Biochemist: A methionine lies in a hydrophobic patch on the helices of our target, a DUF721 domain-containing protein from Persicobacter. The binder is a nanobody, numbered sequentially.

Target: MRYKKPYEPGLRRKKDTSSVNESFAEYLKEFRLKDKYQATQVVSSWPELMGQAINSRTDKIFLNEGILYVKLNSSAMRQELAIAKQRVLEILWERFPKEIVYDVRFM

Starting nanobody: QVQLVESGGGLVQAGDSLRLSCAASGRSFIFRPAGWFRQAPGKERERVASIDPFDNETDYADSVKGRFTISRDNAKRTLYLQMNTLKPEDTAVYYCAADRGTGEYYWGQGTQVTVSS

Structural biologist: All structures and binding outcomes here come from computer models, not measurements.

Biochemist: Binder Phe31 sits against target Met50, Ile54, Leu81, Ala84, Arg87, Val88 and Ile91, while binder Asp52 forms a salt bridge with target Arg57. Is F31Y+D52E a stronger binder than the start?

Structural biologist: No, it is predicted to be far weaker, with no reliable pose. Burying a hydroxyl may be costly, or the longer acid may misplace its charge.

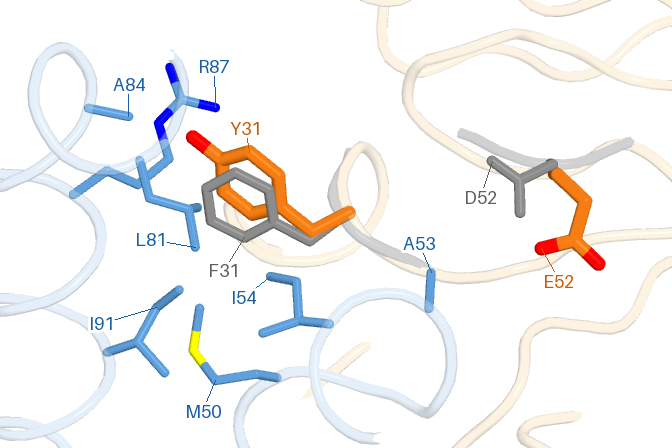
F31Y+D52E overlaid on the earlier pose, with old side chains gray, new ones orange and target residues, including Met50, Ile54 and Ile91, blue. Here and below, any dashes link polar atoms that lie close in one sampled model; the discussion ignores those that don't recur across predictions.

Biochemist: Binder Phe54 rests on target Ala53, Ile54 and Met77. What does F31I+F54L do to binding?

Structural biologist: Predicted binding falls sharply, and no convincing complex forms. Smaller aliphatic side chains probably cannot fill the space the rings occupy.

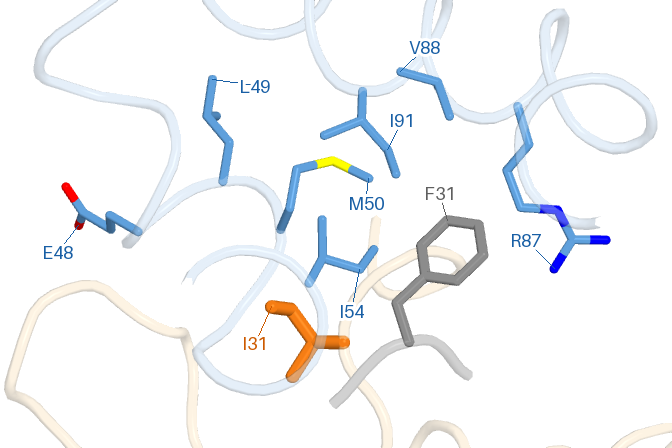
F31I on the earlier pose, near target Met50, Ile54 and Val88.

Biochemist: Binder Arg100 grazes target Pro47 and Glu48. With F54Y+R100P, would binding stay the same?

Structural biologist: No, it is expected to drop steeply, leaving the pose uncertain. The hydroxyl may suit the nonpolar contact poorly, or proline may distort CDR3.

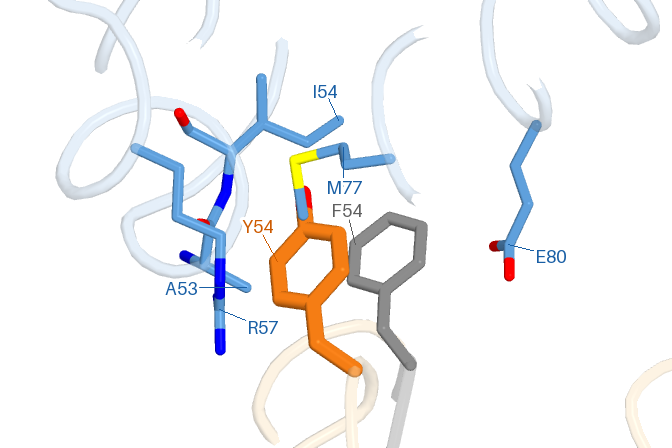
F54Y on the earlier pose, near target Ala53, Ile54 and Met77.

Biochemist: Binder Asp55 only brushes target Arg57. Would F31Y+D55N outcompete the incumbent, our best design so far?

Structural biologist: No, it is predicted to lose badly, without a settled pose. Both Tyr31 mutants fare alike, casting suspicion on the hydroxyl, though neither isolates it.

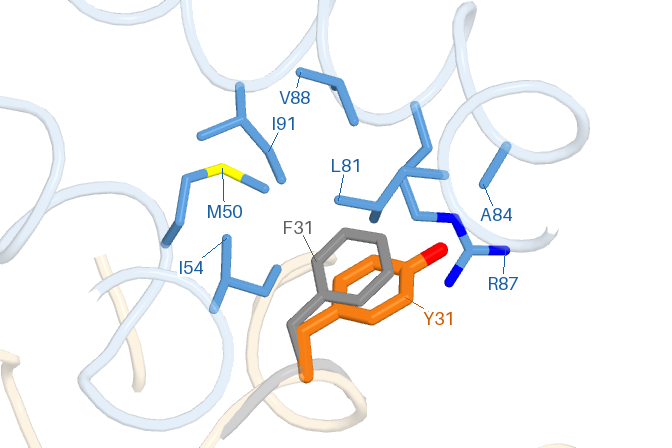
F31Y on the earlier pose, near target Met50, Leu81 and Val88.

Biochemist: How would F31I+R100Y, changing that same ring and the peripheral arginine, affect engagement?

Structural biologist: It greatly weakens modelled engagement, and no contacts can be trusted. Isoleucine is nonpolar too, so binder position 31 may need a particular shape.

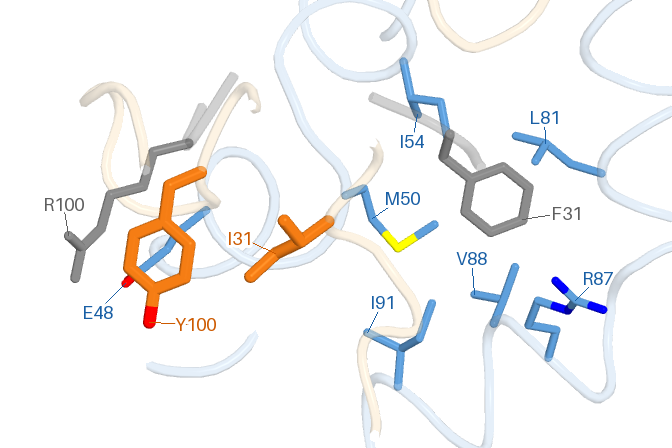
F31I+R100Y on the earlier pose, near target Glu48, Met50 and Ile91.

Biochemist: Binder Pro33 lies against target Ala53, binder Thr102 skims target Glu48, and binder Glu104 has no steady partner. Is P33A+T102S+E104D stronger than the incumbent?

Structural biologist: No, it is computed to be much weaker, with no dependable placement. These modest mutations may alter the loops, but the contacts single out no cause.

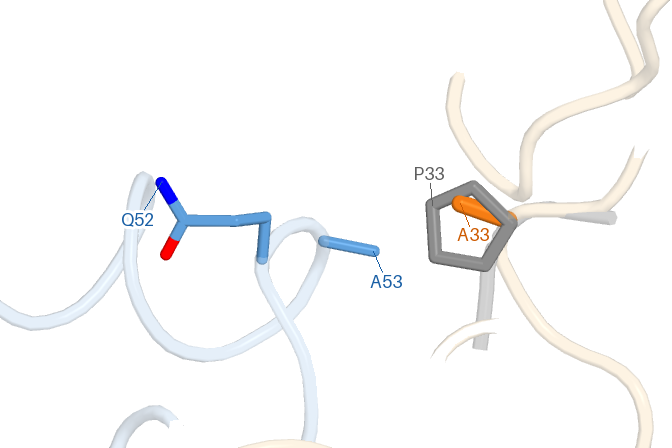
P33A on the earlier pose, near target Gln52 and Ala53.

Biochemist: Binder Asp99 touches target Gln52 and hydrogen-bonds to its backbone; binder Gly101 brushes target Pro47, Glu48, Gly51 and Gln52. What follows from F31W+D99E+G101K?

Structural biologist: Predicted binding becomes far weaker, and the pose is unresolved. All three residues grow, so crowding is plausible.

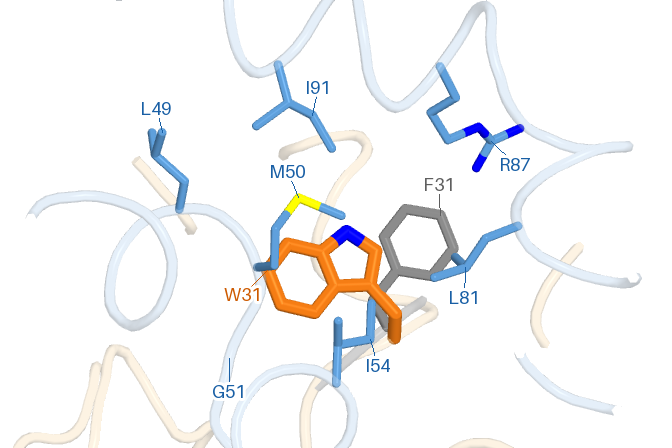
F31W on the earlier pose, near target Met50, Ile54 and Leu81.

Biochemist: Binder Arg27 lies against target Glu90 and Ile91, forming salt bridges with Glu90 and Glu94. Would R27K+E104G leave binding unchanged?

Structural biologist: No, predicted binding increases, and this becomes the incumbent. Lys27 bridges only to target Glu94 but contacts Arg87, Glu90 and Ile91. Binder Gly104 makes no steady contact, yet nearby Thr102 now settles against target Pro47 and Glu48. Glycine may let CDR3 adjust, though either mutation could be responsible.

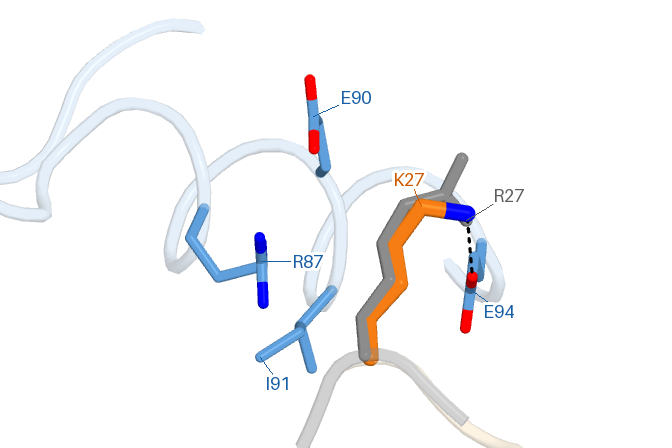
R27K beside target Arg87, Glu90, Ile91 and Glu94.

Biochemist: Would K27R+D52G, replacing that lysine and the aspartate paired with target Arg57, outcompete the incumbent?

Structural biologist: No, it is expected to lose heavily, with no credible pose. Arg27 is accommodated in the starting design, so losing the aspartate's salt bridge or loosening CDR2 seems the likelier cause.

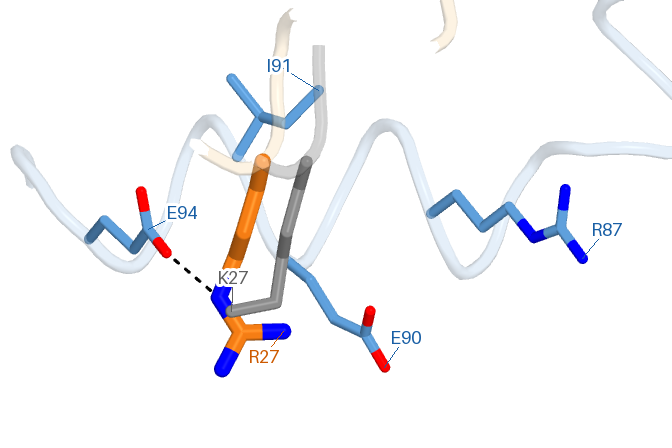
K27R with target Arg87, Glu90, Ile91 and Glu94.

Biochemist: With binder Thr102 now against target Pro47 and Glu48, how would K27R+T102S change engagement?

Structural biologist: It weakens predicted engagement. Arg27 regains both salt bridges but loses target Arg87, while Ser102 scarcely reaches its partners. The threonine's methyl group may supply useful packing.

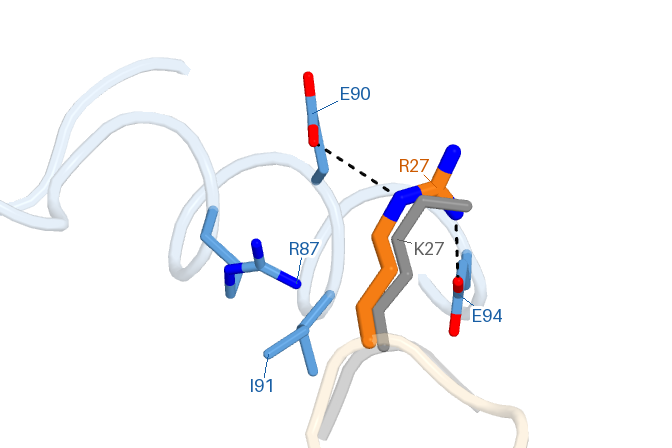
K27R near target Arg87, Glu90 and Glu94.

Biochemist: Binder Ile30 leans on target Arg87. Is I30V+P33T+D99L, which also changes the partners of target Ala53 and Gln52, a stronger binder?

Structural biologist: No, it is modelled as far weaker and finds no clear placement. Leucine's side chain cannot hydrogen-bond to the target backbone, which may contribute.

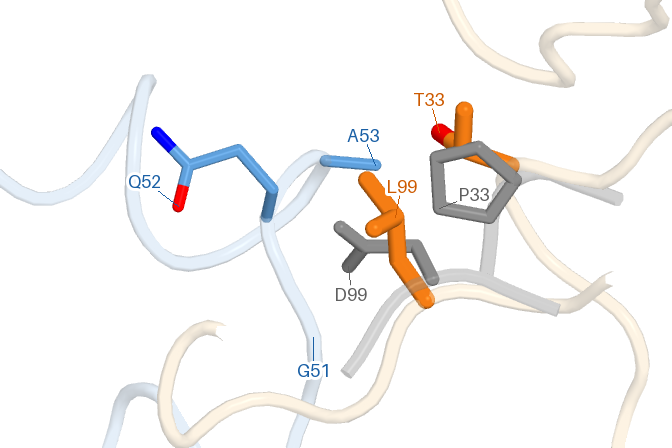
D99L and P33T on the earlier pose, near target Gly51, Gln52 and Ala53.

Biochemist: Binder Lys27 still pairs with target Glu94, and binder Pro33 meets target Ala53. What is the consequence of K27R+P33D?

Structural biologist: Predicted binding becomes stronger, giving a new incumbent. Arg27 contacts target Glu90, Ile91 and Glu94, bridging to both acids. Asp33 hardly reaches target Ala53, and binder Phe54 loses a contact with target Glu80. Arginine's broad charged group may suit the paired acids, but other K27R mutants lose, so the contacts explain this only partly.

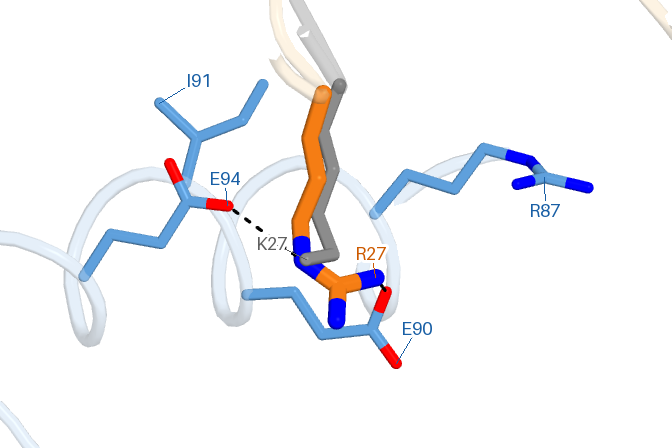
K27R alongside target Glu90, Ile91 and Glu94.

Biochemist: Binder Arg100 skims target Pro47 and Glu48, and binder Gly101 skims target Pro47, Gly51, Gln52 and Asn55. Would binding hold steady with R100Y+G101Q?

Structural biologist: No, computed binding drops greatly, without a trustworthy pose. Position 101 may lack room for a side chain, which would also fit the Lys101 mutant.

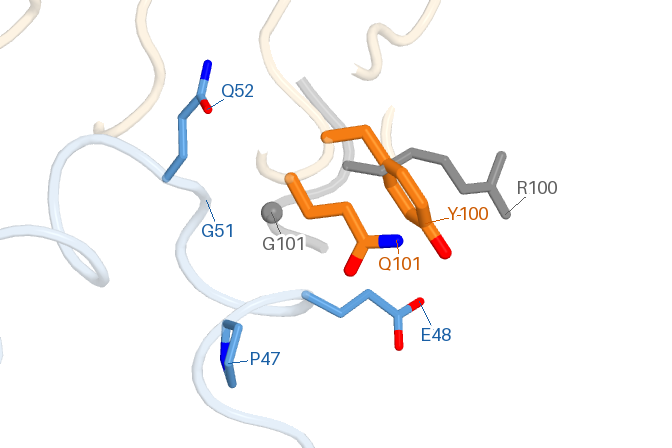
R100Y+G101Q near target Pro47, Glu48, Gly51 and Gln52.

Biochemist: Would R27K+I30V, changing the partners of the target's glutamate pair and Arg87, outcompete the incumbent?

Structural biologist: No, it is predicted to fall far behind, with its pose undefined. Lysine might give up a salt bridge, but it appears in an earlier winner, so a loss this large is unexplained.

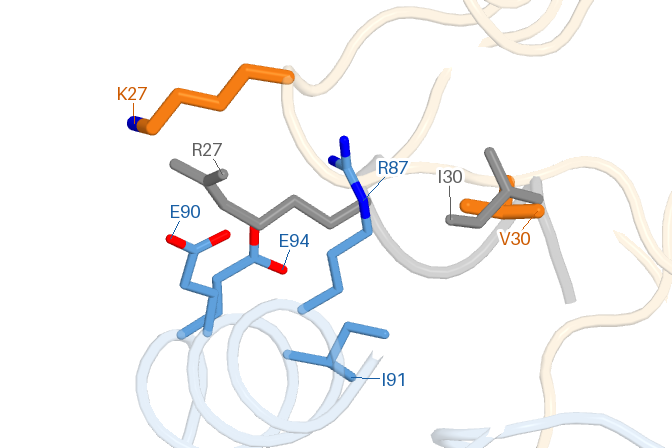
R27K+I30V on the earlier pose, near target Arg87, Glu90 and Glu94.

Biochemist: Binder Asn56 has no lasting target contact. How does R27K+I30V+N56G affect engagement?

Structural biologist: Modelled engagement is again far below the incumbent's, with no reliable complex. The glycine apparently cannot offset the other two mutations.

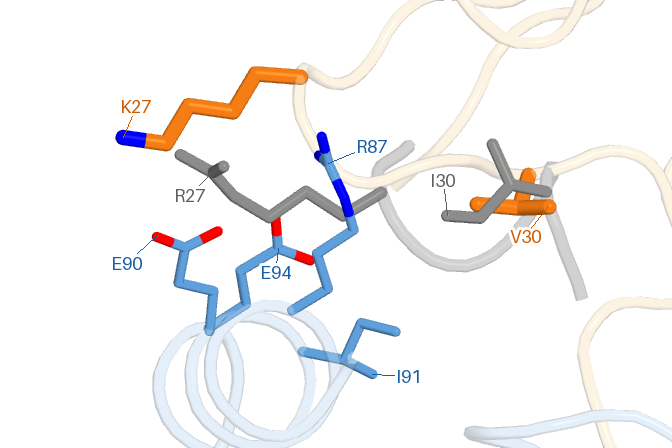
R27K and I30V on the earlier pose, beside target Arg87, Ile91 and Glu94.

Biochemist: Binder Ile30 meets target Arg87, binder Asp33 grazes target Ala53, and binder Glu57 has no steady partner. Is I30V+D33P+E57R stronger than the incumbent?

Structural biologist: Yes, it is predicted to be stronger, and it takes over. Val30 keeps the Arg87 contact, Pro33 rests on Ala53 again, and binder Arg27 gains a backbone hydrogen bond with target Arg87. Proline may brace CDR1, although the previous winner lacks it. Binder Arg57 sits near target Arg57, a pairing of like charges that does not explain the gain.

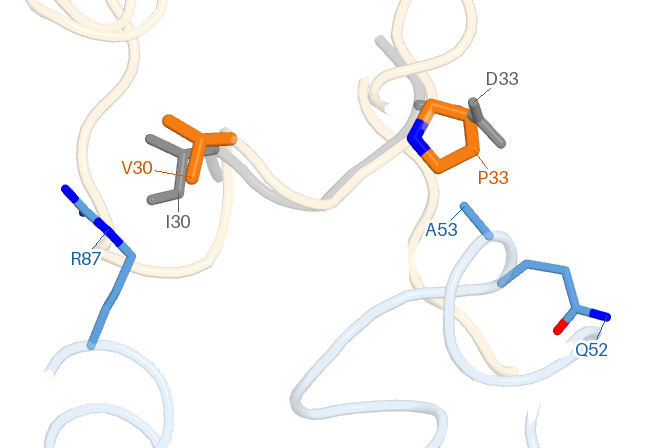
D33P and I30V near target Gln52, Ala53 and Arg87.

Biochemist: Binder Asp52 now only brushes target Arg57, while binder Phe54 covers target Ala53, Ile54, Met77 and Glu80. What does P33Q+D52N+F54I, which also replaces that proline, do?

Structural biologist: Predicted binding becomes much weaker, with no secure pose. Losing the ring's broad surface may matter, though the three effects cannot be separated.

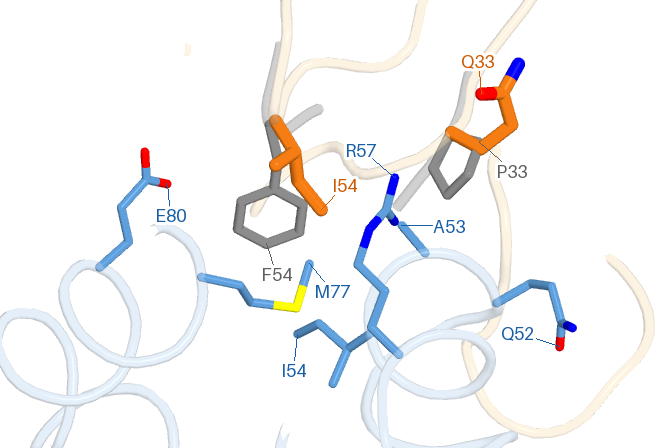
F54I and P33Q on the earlier pose, near target Ala53, Ile54, Met77 and Glu80.

Biochemist: Which design is best overall?

Structural biologist: The one carrying I30V+E57R+E104G, which is predicted to bind far better than the start.

Its sequence: QVQLVESGGGLVQAGDSLRLSCAASGRSFVFRPAGWFRQAPGKERERVASIDPFDNRTDYADSVKGRFTISRDNAKRTLYLQMNTLKPEDTAVYYCAADRGTGGYYWGQGTQVTVSS

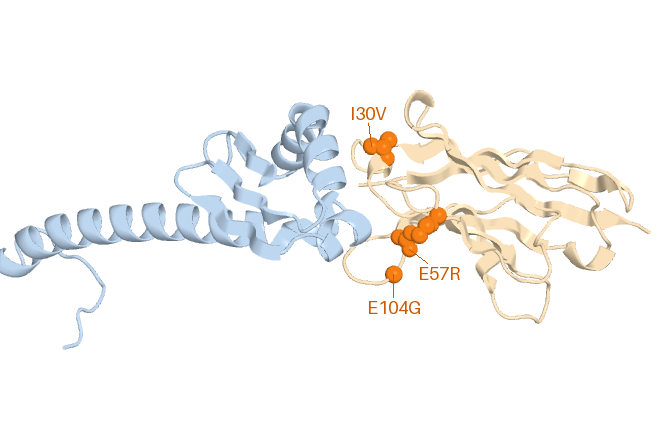
The final complex, with the target pale blue, the binder pale orange and side chains differing from the start as orange spheres.

Biochemist: So what does this target want from a binder?

Structural biologist: The predictions favor phenylalanine at binder position 31, in the patch around target Met50, and at 54, against target Ala53, Ile54 and Met77. Around that core, they favor a positive side chain at 27 facing target Glu90 and Glu94, with binder Arg32 hydrogen-bonding to the backbone of target Glu48 and Leu49, and binder Asp99 to that of target Gln52. On the binder, threonine suits 102 alongside Gly104, while isoleucine or valine at 30 and proline or aspartate at 33 seem to depend on their neighbors.

They disfavor resizing or hydroxylating either phenylalanine, replacing binder Asp99 or Asp52, and enlarging binder Gly101. Every mutant combines mutations, so each of these preferences remains an inference.